A binder at this site had to satisfy exposed aromatic rings, polar amides and charges of both signs, most of them displayed on loops. The target was a metallophosphoesterase family protein from Metamycoplasmataceae, possibly a single domain of it, and the binder was a helical minibinder of 84 residues. All structures and binding outcomes described here came from computation, and none was measured.

Target sequence: MSKKTTILVMSDTHGNNEIIDYLINNIEHDYSVIAGDFETNDSFILNHINYIVRGNNDWDSSFADDLDFEIDGIKFHLEHGHLTGNYFQLDNYEYMHKKLIKSKCDIFIHGHTHIPKIFEYEEGIVINPGSTTFPRGGSNCSYAIITINKDKSVECNIYDIKK

Starting binder sequence: MTALEFMRQYLTDSEWARIDKGVLQRIYDEGVAELRRGTVTKEQMRQRVREEFPDFTDVEQFWILHAINDAISEYARQHGLKPN

Here is the predicted structure of the unmutated complex.
Amino acid sequence: MSKKTTILVMSDTHGNNEIIDYLINNIEHDYSVIAGDFETNDSFILNHINYIVRGNNDWDSSFADDLDFEIDGIKFHLEHGHLTGNYFQLDNYEYMHKKLIKSKCDIFIHGHTHIPKIFEYEEGIVINPGSTTFPRGGSNCSYAIITINKDKSVECNIYDIKK
Amino acid sequence: MTALEFMRQYLTDSEWARIDKGVLQRIYDEGVAELRRGTVTKEQMRQRVREEFPDFTDVEQFWILHAINDAISEYARQHGLKPN
């Protein structure tokens, strides 16, 4: 089979349902992920996104704080980040390495900092898609695409959202 | 760690220098009191930030509110409470 699997990853949308709808309808993907802080009703998120965790600002949400899932034999750990560490720890290469190892997953997806980031290790990848809505650290509004190739190699890319 | 120390991590040096810390503390304290009574809402907290920090931009108000709400969420977790 020559088909690649693509995963659309977003986070920290903070009530911008329009951007969620736009990304889902205009970016080609097989699966979709949100790393929390969507600040909208659960039914809207459930109708648009396959893999969902709540963030620290999703007070009324019934979604879990973390989620493990598997696509094409690649194991994913998803959590928002507010229970993982403070902002400095989430941006620390060694700290997040330990979190990836502890997760026993190949890819650790989080948000929370509003700063997009890819950390690569022998054991896998830690990725933050940034915020679609309120970027920090001089970044732009952003999302990520994770691609699982036929040979099970994984590529991660951050994309800016037009201002 | 104090609530102010916790909230500091969410704010830039420039934002922090401009924010009245007494006001920030009072908004947090009121939110916690309401959390303990089971009456805190996101809309109430947003309204307080808008009223008390009117000279800040919408984006700056977002980050002030975010810092406060995160601190309330952490208090709730430490005490086995829910912020709704």
């Amino acid at each position: 089979m020559s088909k690649k699997t693509t995963i659309l990853v977003m986070s920290d949308t903070h009530g911008n349902n329009e951007i969620i709808d736009y990304l889902i309808n205009n970016i080609e993907h097989d699966y979709s992920v949100i790393a929390g802080d969507f600040e909208t009703n659960d039914s809207f998120i459930l109708n648009h996104i396959n893999y969902i965790v709540r963030g620290n600002n999703d007070w009324d949400s019934s979604f879990a704080d973390d989620l493990d899932f598997e696509i094409d034999g690649i194991k994913f750990h998803l959590e928002h980040g507010h229970l993982t560490g403070n902002y400095f720890q989430l941006d620390n290469y060694e700290y997040m390495h330990k979190k990836l190892i502890k997760s026993k997953c190949d890819i650790f997806i989080h948000g929370h900092t509003h700063i997009p980031k890819i950390f690569e290790y022998e054991e896998g990848i830690v990725i933050n898609p940034g915020s679609t809505t309120f970027p920090r650290g001089g970044s732009n509004c952003s999302y990520a695409i994770i691609t699982i190739n036929k040979d099970k190699s994984v590529e991660c890319n951050i994309y800016d959202i037009k201002k | 760690m104090t609530a102010l120390e916790f909230m500091r991590q969410y704010l830039t040096d420039s934002e922090w220098a401009r924010i009245d810390k007494g006001v920030l503390q009072r908004i947090y304290d009121e939110g916690v009191a309401e959390l303990r009574r089971g009456t805190v809402t996101k809309e109430q907290m947003r309204q307080r930030v808008r009223e008390e920090f009117p000279d800040f931009t919408d984006v700056e108000q977002f980050w002030i509110l975010h810092a406060i709400n995160d601190a309330i969420s952490e208090y709730a977790r430490q005490h086995g409470l829910k912020p709704n």

In the starting model, binder helix 5 ran across the site, with Val59, Phe62 and Trp63 against a patch formed by target His14, His114, Phe134 and Arg136. Its later turns met target Asn56, Asn57 and Trp59, while helices 1, 2 and 4 and the binder's loops supplied flanking contacts. Each design was made from, and compared with, the best sequence up to that point, termed the parent sequence.

Editing binder Tyr10 to Met and Lys42 to Leu decreased predicted affinity sharply. Met10, in helix 1, preserved the packing against target Tyr87 and the backbone hydrogen bond to target Arg136. Leu42, in helix 4, still touched target Trp59 but lacked the lysine's salt bridge to Glu39 and its hydrogen bond to the Asn57 backbone. Although binder Arg46 now paired with target Glu39, loss of the lysine was the likelier cause; the edits were not separated.

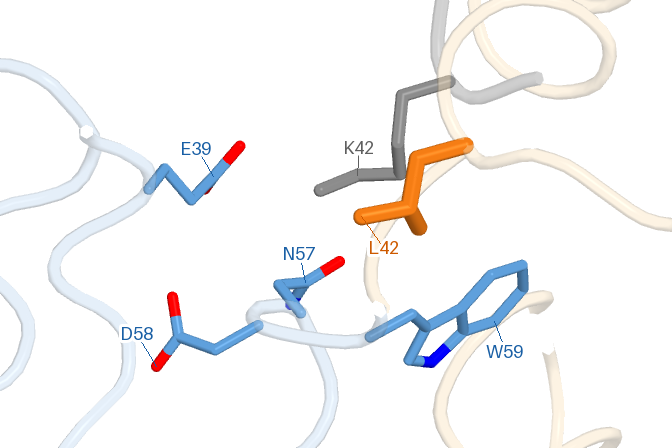
Lys42 to Leu near target Glu39, Asn57 and Trp59, with the old side chain gray, the new one orange and target residues blue. Each close-up shows one of several predicted models, with close polar atoms joined by dashes; the discussion ignores those that don't recur across predictions.

The single edit of binder Tyr10 to Phe was predicted to be advantageous. The ring still lay against target Tyr87, and the backbone bond to target Arg136 persisted, suggesting that the hydroxyl was dispensable. The contacts did not explain the gain, particularly as binder His66 lost a hydrogen bond to target Asn57. This design became the parent sequence.

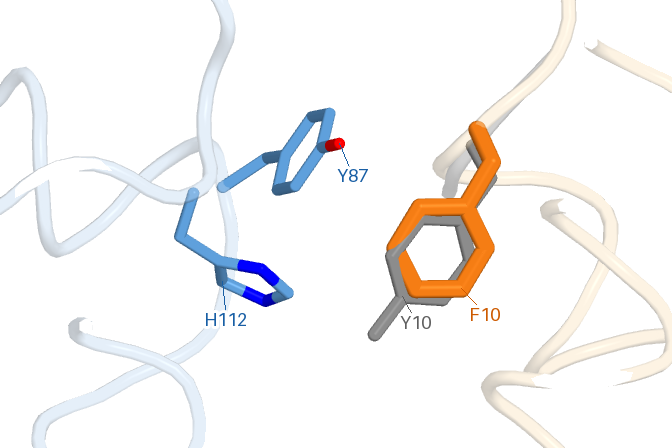
Tyr10 to Phe beside target Tyr87 and His112.

With binder Asp70 changed to Asn in helix 5, predicted binding was weaker. The aspartate had hydrogen-bonded to target Asn56 and Asn57, despite lying near the like charge of target Asp37. The amide removed that repulsion but bonded only to Asn56, and binder Arg77 lost contact with target Leu83. These losses may have outweighed the electrostatic relief in this background, and the design was set aside.

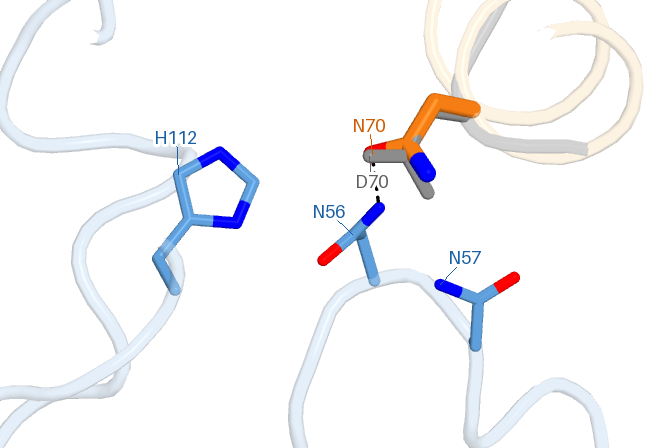
Asp70 to Asn with target Asn56, Asn57 and His112.

A design changing binder Ser73 to Thr, also in helix 5, came out behind in the prediction. Either side chain rested against target Asn56 and hydrogen-bonded to its backbone and to target Trp59. Farther along the helix, binder Trp63 lost its packing against target Phe134, so the added methyl may have shifted the helix slightly. The parent sequence was unchanged.

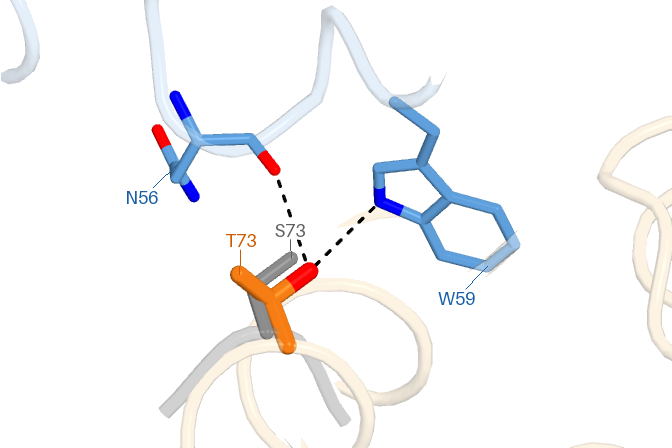
Ser73 to Thr next to target Asn56 and Trp59.

When binder Gln44 to Arg was combined with Asp70 to Asn, predicted affinity increased. Asn70 again removed the repulsion with target Asp37 and kept the bond to Asn56 while giving up that to Asn57. Position 44, in helix 4, made no persistent target contact with either side chain. Because Asn70 alone had fallen behind, Arg44 evidently made the difference in this pairing, perhaps through helix stability or long-range electrostatics. Both edits were carried forward.

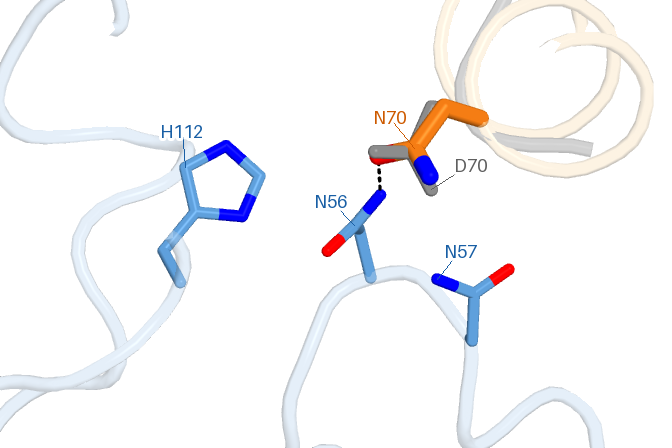
Asp70 to Asn among target Asn56, Asn57 and His112.

Binder Lys42 to Tyr together with Trp63 to Gln was predicted to be severely damaging. The binder could no longer be placed reliably, so only the old contacts could be interpreted. Tyrosine removed the charge that had paired with target Glu39, and glutamine removed the broad indole that had covered target His114, Phe134 and Arg136. Either loss could have been responsible, and neither edit was kept.

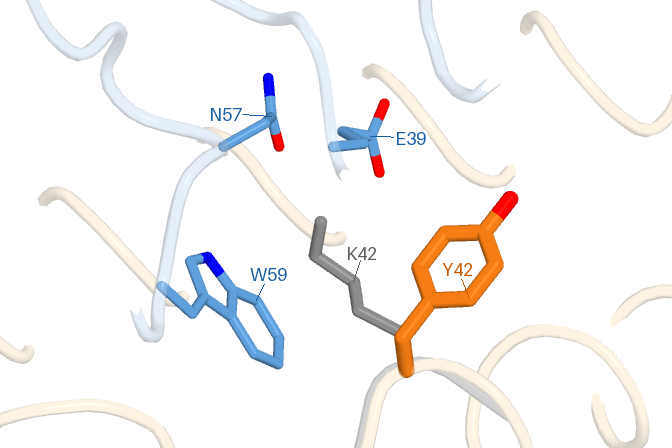
Lys42 to Tyr, overlaid on the parent sequence's pose, with target Glu39, Asn57 and Trp59.

Changing binder Asn69 to Leu in helix 5 was predicted to be tolerated, with essentially no change in binding. Leucine kept the contact with target Trp59 and added packing against target Asn57, to which binder His66 regained a hydrogen bond. The extra contacts brought no clear benefit, and the parent sequence stood.

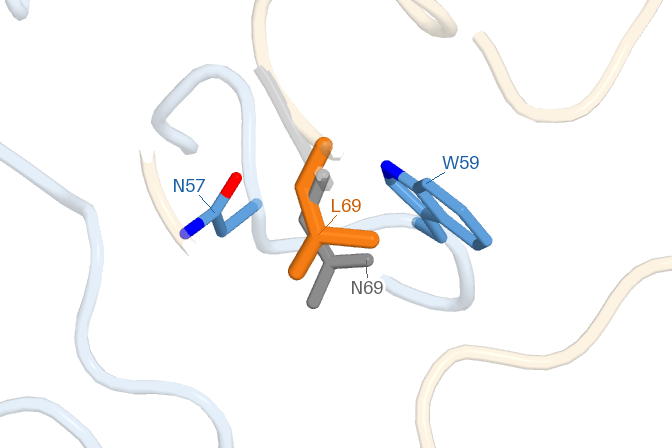
Asn69 to Leu beside target Asn57 and Trp59.

The edit of binder His66 to Asn came out level in the prediction. This helix 5 histidine had only grazed target His14, Asp37, Asn57, Tyr87 and His114, whereas the smaller amide formed a hydrogen bond to Asn57. A defined polar interaction may have roughly balanced the loss of marginal contacts. His66 was retained.

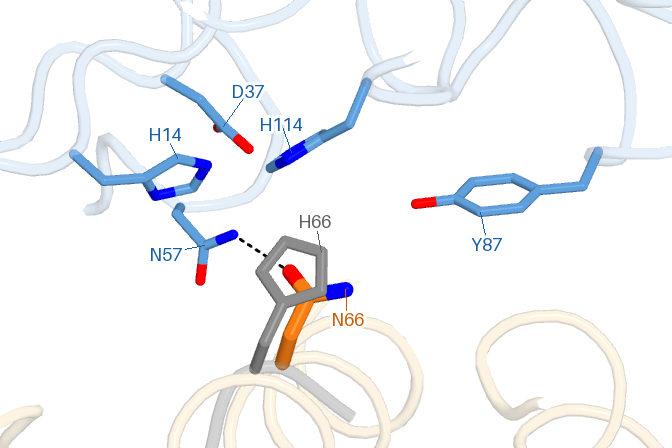
His66 to Asn amid target His14, Asp37, Asn57, Tyr87 and His114.

A design with binder Val40 to Asn, Arg77 to Ser and Asn84 to Leu had much weaker predicted binding and was discarded. No dependable complex was obtained. Previously, the loop residue Val40 had leaned on target Trp59, Arg77 in helix 5 had reached target Leu83, and the terminal Asn84 had merely brushed target Trp59 and Asp60. Lost nonpolar packing at position 40 or 77 was a plausible cause, although no edit was isolated.

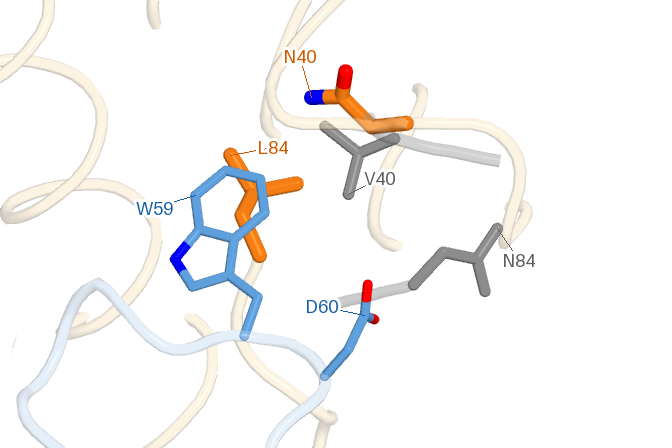
Asn84 to Leu and Val40 to Asn, superimposed on the parent sequence's pose, near target Trp59 and Asp60.

Pairing binder Trp63 to Tyr with Ser73 to Gln put the design far behind in the prediction, and its binding mode was uncertain. Tyrosine offered a smaller ring to target His114, Phe134 and Arg136. Glutamine may have been too long for the space where the serine hydroxyl had bridged the target Asn56 backbone and Trp59. Both edits were dropped.

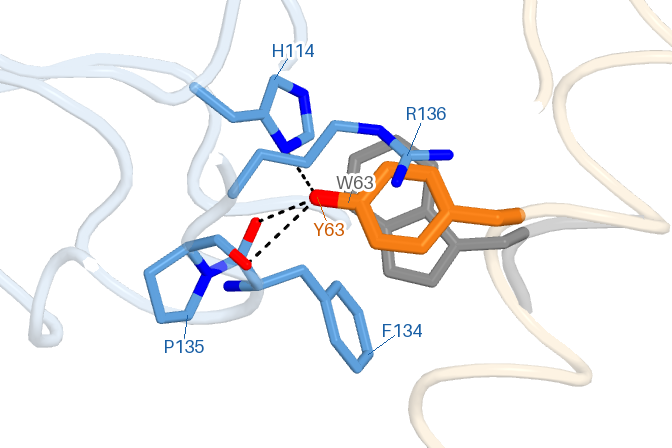
Trp63 to Tyr against target His114, Phe134, Pro135 and Arg136.

With binder Asn69 to Leu, Ser73 to Thr and Lys82 to Arg, predicted binding was stronger. Leu69 lay against target Asn57 as well as Trp59, Thr73 preserved the serine's hydrogen bonds, and loop position 82 remained without a lasting target contact. New packing appeared between binder Gln9 and target Asn86, and between binder Asn70 and target Asn56. Leu69 alone had been neutral and Thr73 unfavorable in an earlier background, so the gain may have reflected a jointly improved fit or an indirect effect of Arg82. All three edits entered the parent sequence.

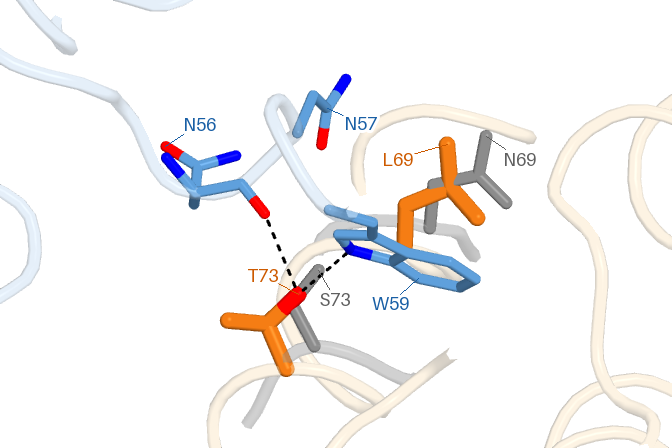
Ser73 to Thr and Asn69 to Leu with target Asn56, Asn57 and Trp59.

The combination of binder Phe62 to Arg, Leu69 to Phe and Pro83 to Leu greatly decreased predicted affinity and was not retained. The model gave no trustworthy placement. Phe62 had nestled among target His14, His114 and Phe134, a cluster of rings probably ill suited to a flexible cation. Leu69 and the loop residue Pro83 had both bordered target Trp59, which their bulkier replacements may have crowded.

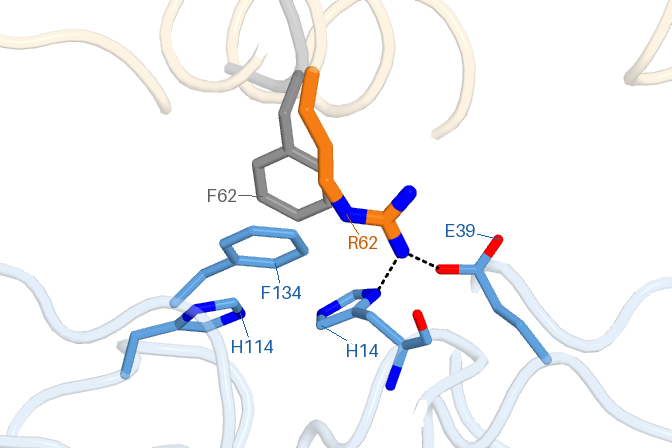
Phe62 to Arg near target His14, Glu39, His114 and Phe134.

Binder Glu15 to Trp, Phe62 to Ile and Asn84 to Leu were together predicted to be highly damaging, leaving the docking unresolved. Tryptophan could not reproduce the salt bridge from helix 2 to target Arg136. Isoleucine kept position 62 hydrophobic but lacked a flat face for the target's rings, while Asn84 had had little contact to lose. The individual effects could not be distinguished, and the parent sequence was kept.

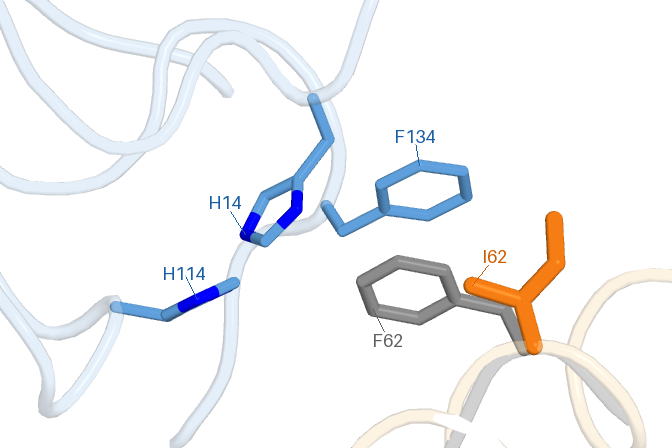
Phe62 to Ile, laid over the parent sequence's pose, with target His14, His114 and Phe134.

A design carrying binder Gln9 to Gly, Phe10 to Tyr and Phe62 to Arg came out far behind in the prediction and was abandoned. Its new contacts could not be assigned. Gln9 had touched target Asn86 and Tyr87 and hydrogen-bonded to the Tyr87 backbone; glycine removed that side chain and may have loosened helix 1. Tyr10 reversed an earlier favorable edit, and Arg62 again deprived the target's ring cluster of an aromatic partner.

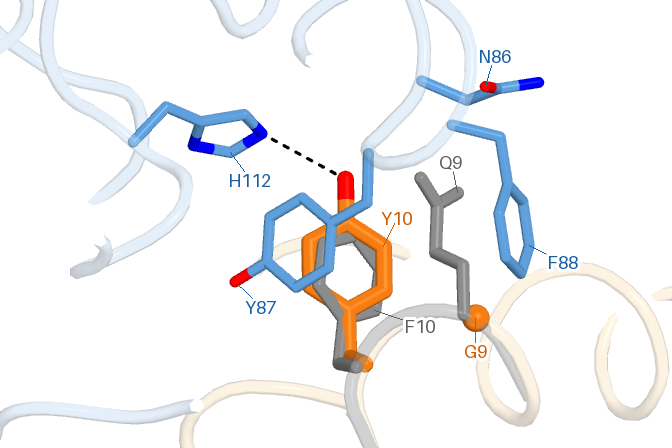
Phe10 to Tyr and Gln9 to Gly near target Asn86, Tyr87, Phe88 and His112.

Editing binder Asn84 to Lys left predicted affinity about the same. The longer side chain rested against target Asp60, which the asparagine had scarcely reached, but no salt bridge appeared despite the opposite charges. A contact at the presumably mobile C terminus may have been worth little, and the edit was not adopted.

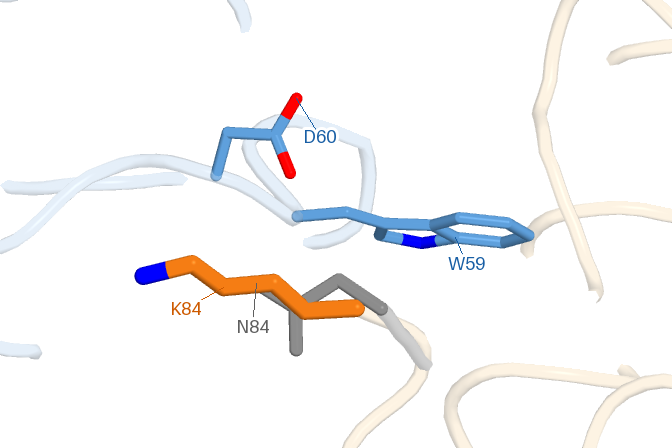
Asn84 to Lys beside target Trp59 and Asp60.

With binder Val59 to Asp, Phe62 to Asn and Leu69 to Arg, predicted binding was far weaker, and no reliable arrangement of the chains emerged. Val59 and Phe62 had shared target Phe134, and Leu69 had covered part of target Trp59. Making this face of helix 5 polar and charged probably sacrificed packing and raised the cost of shedding water. The design was rejected.

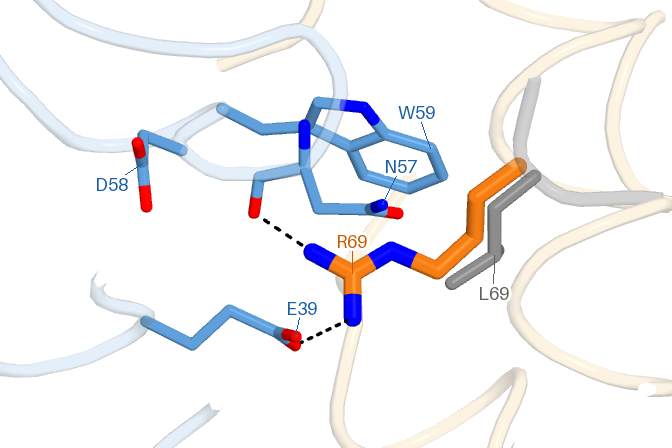
Leu69 to Arg with target Glu39, Asn57, Asp58 and Trp59.

Changing binder Gln9 to Leu and Val40 to Tyr caused a large decrease in predicted affinity, with the binder's position left in doubt. Leucine lacked the amide that had probably supplied the bond to the target Tyr87 backbone, and tyrosine may have been too large for the valine's place beside target Trp59. Neither edit was examined alone or carried forward.

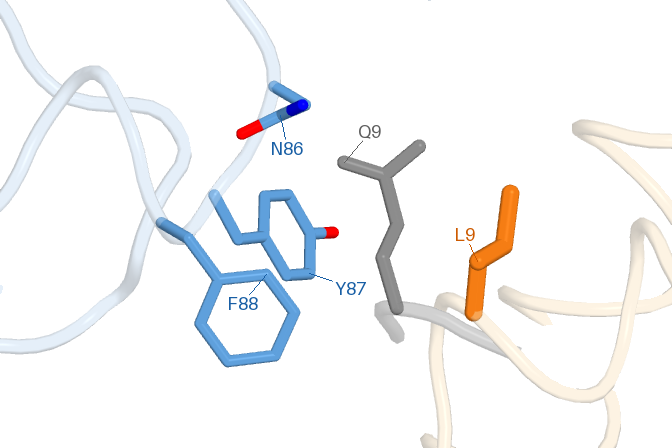
Gln9 to Leu next to target Asn86, Tyr87 and Phe88.

The best design overall combined Tyr10 to Phe, Gln44 to Arg, Asn69 to Leu, Asp70 to Asn, Ser73 to Thr and Lys82 to Arg. Its predicted binding was far stronger than that of the starting sequence, and its interface was modelled with confidence.

Final binder sequence: MTALEFMRQFLTDSEWARIDKGVLQRIYDEGVAELRRGTVTKERMRQRVREEFPDFTDVEQFWILHAILNAITEYARQHGLRPN

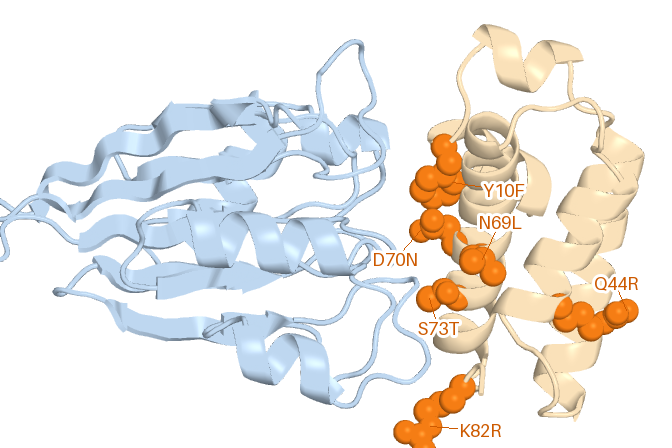
The final complex, with the target pale blue, the binder pale orange and side chains that differ from the start as orange spheres.

Overall, the predictions favored nonpolar cover for both of the target's main aromatic patches. Binder Val59 and the aromatic Phe62 and Trp63 served the patch around target His114 and Phe134, while the aliphatic binder residues Val40, Leu69, Ile72 and Pro83 surrounded target Trp59. Polar partners completed the interface: binder Lys42 for target Glu39, Glu15 for target Arg136, Gln9 for the target Tyr87 backbone, and a small hydroxyl side chain at position 73 for target Asn56 and Trp59. Phenylalanine was preferred to tyrosine at binder position 10, whereas Asn70 and Thr73 were favored only alongside other edits, and positions 66 and 84 each tolerated a polar substitution.

The predictions disfavored designs that replaced binder Phe62, Trp63, Lys42 or Gln9, introduced charge on the nonpolar face of helix 5, or placed bulky rings beside target Trp59. Every large loss involved several edits at once, so these cautions applied more firmly to the combinations than to any single position.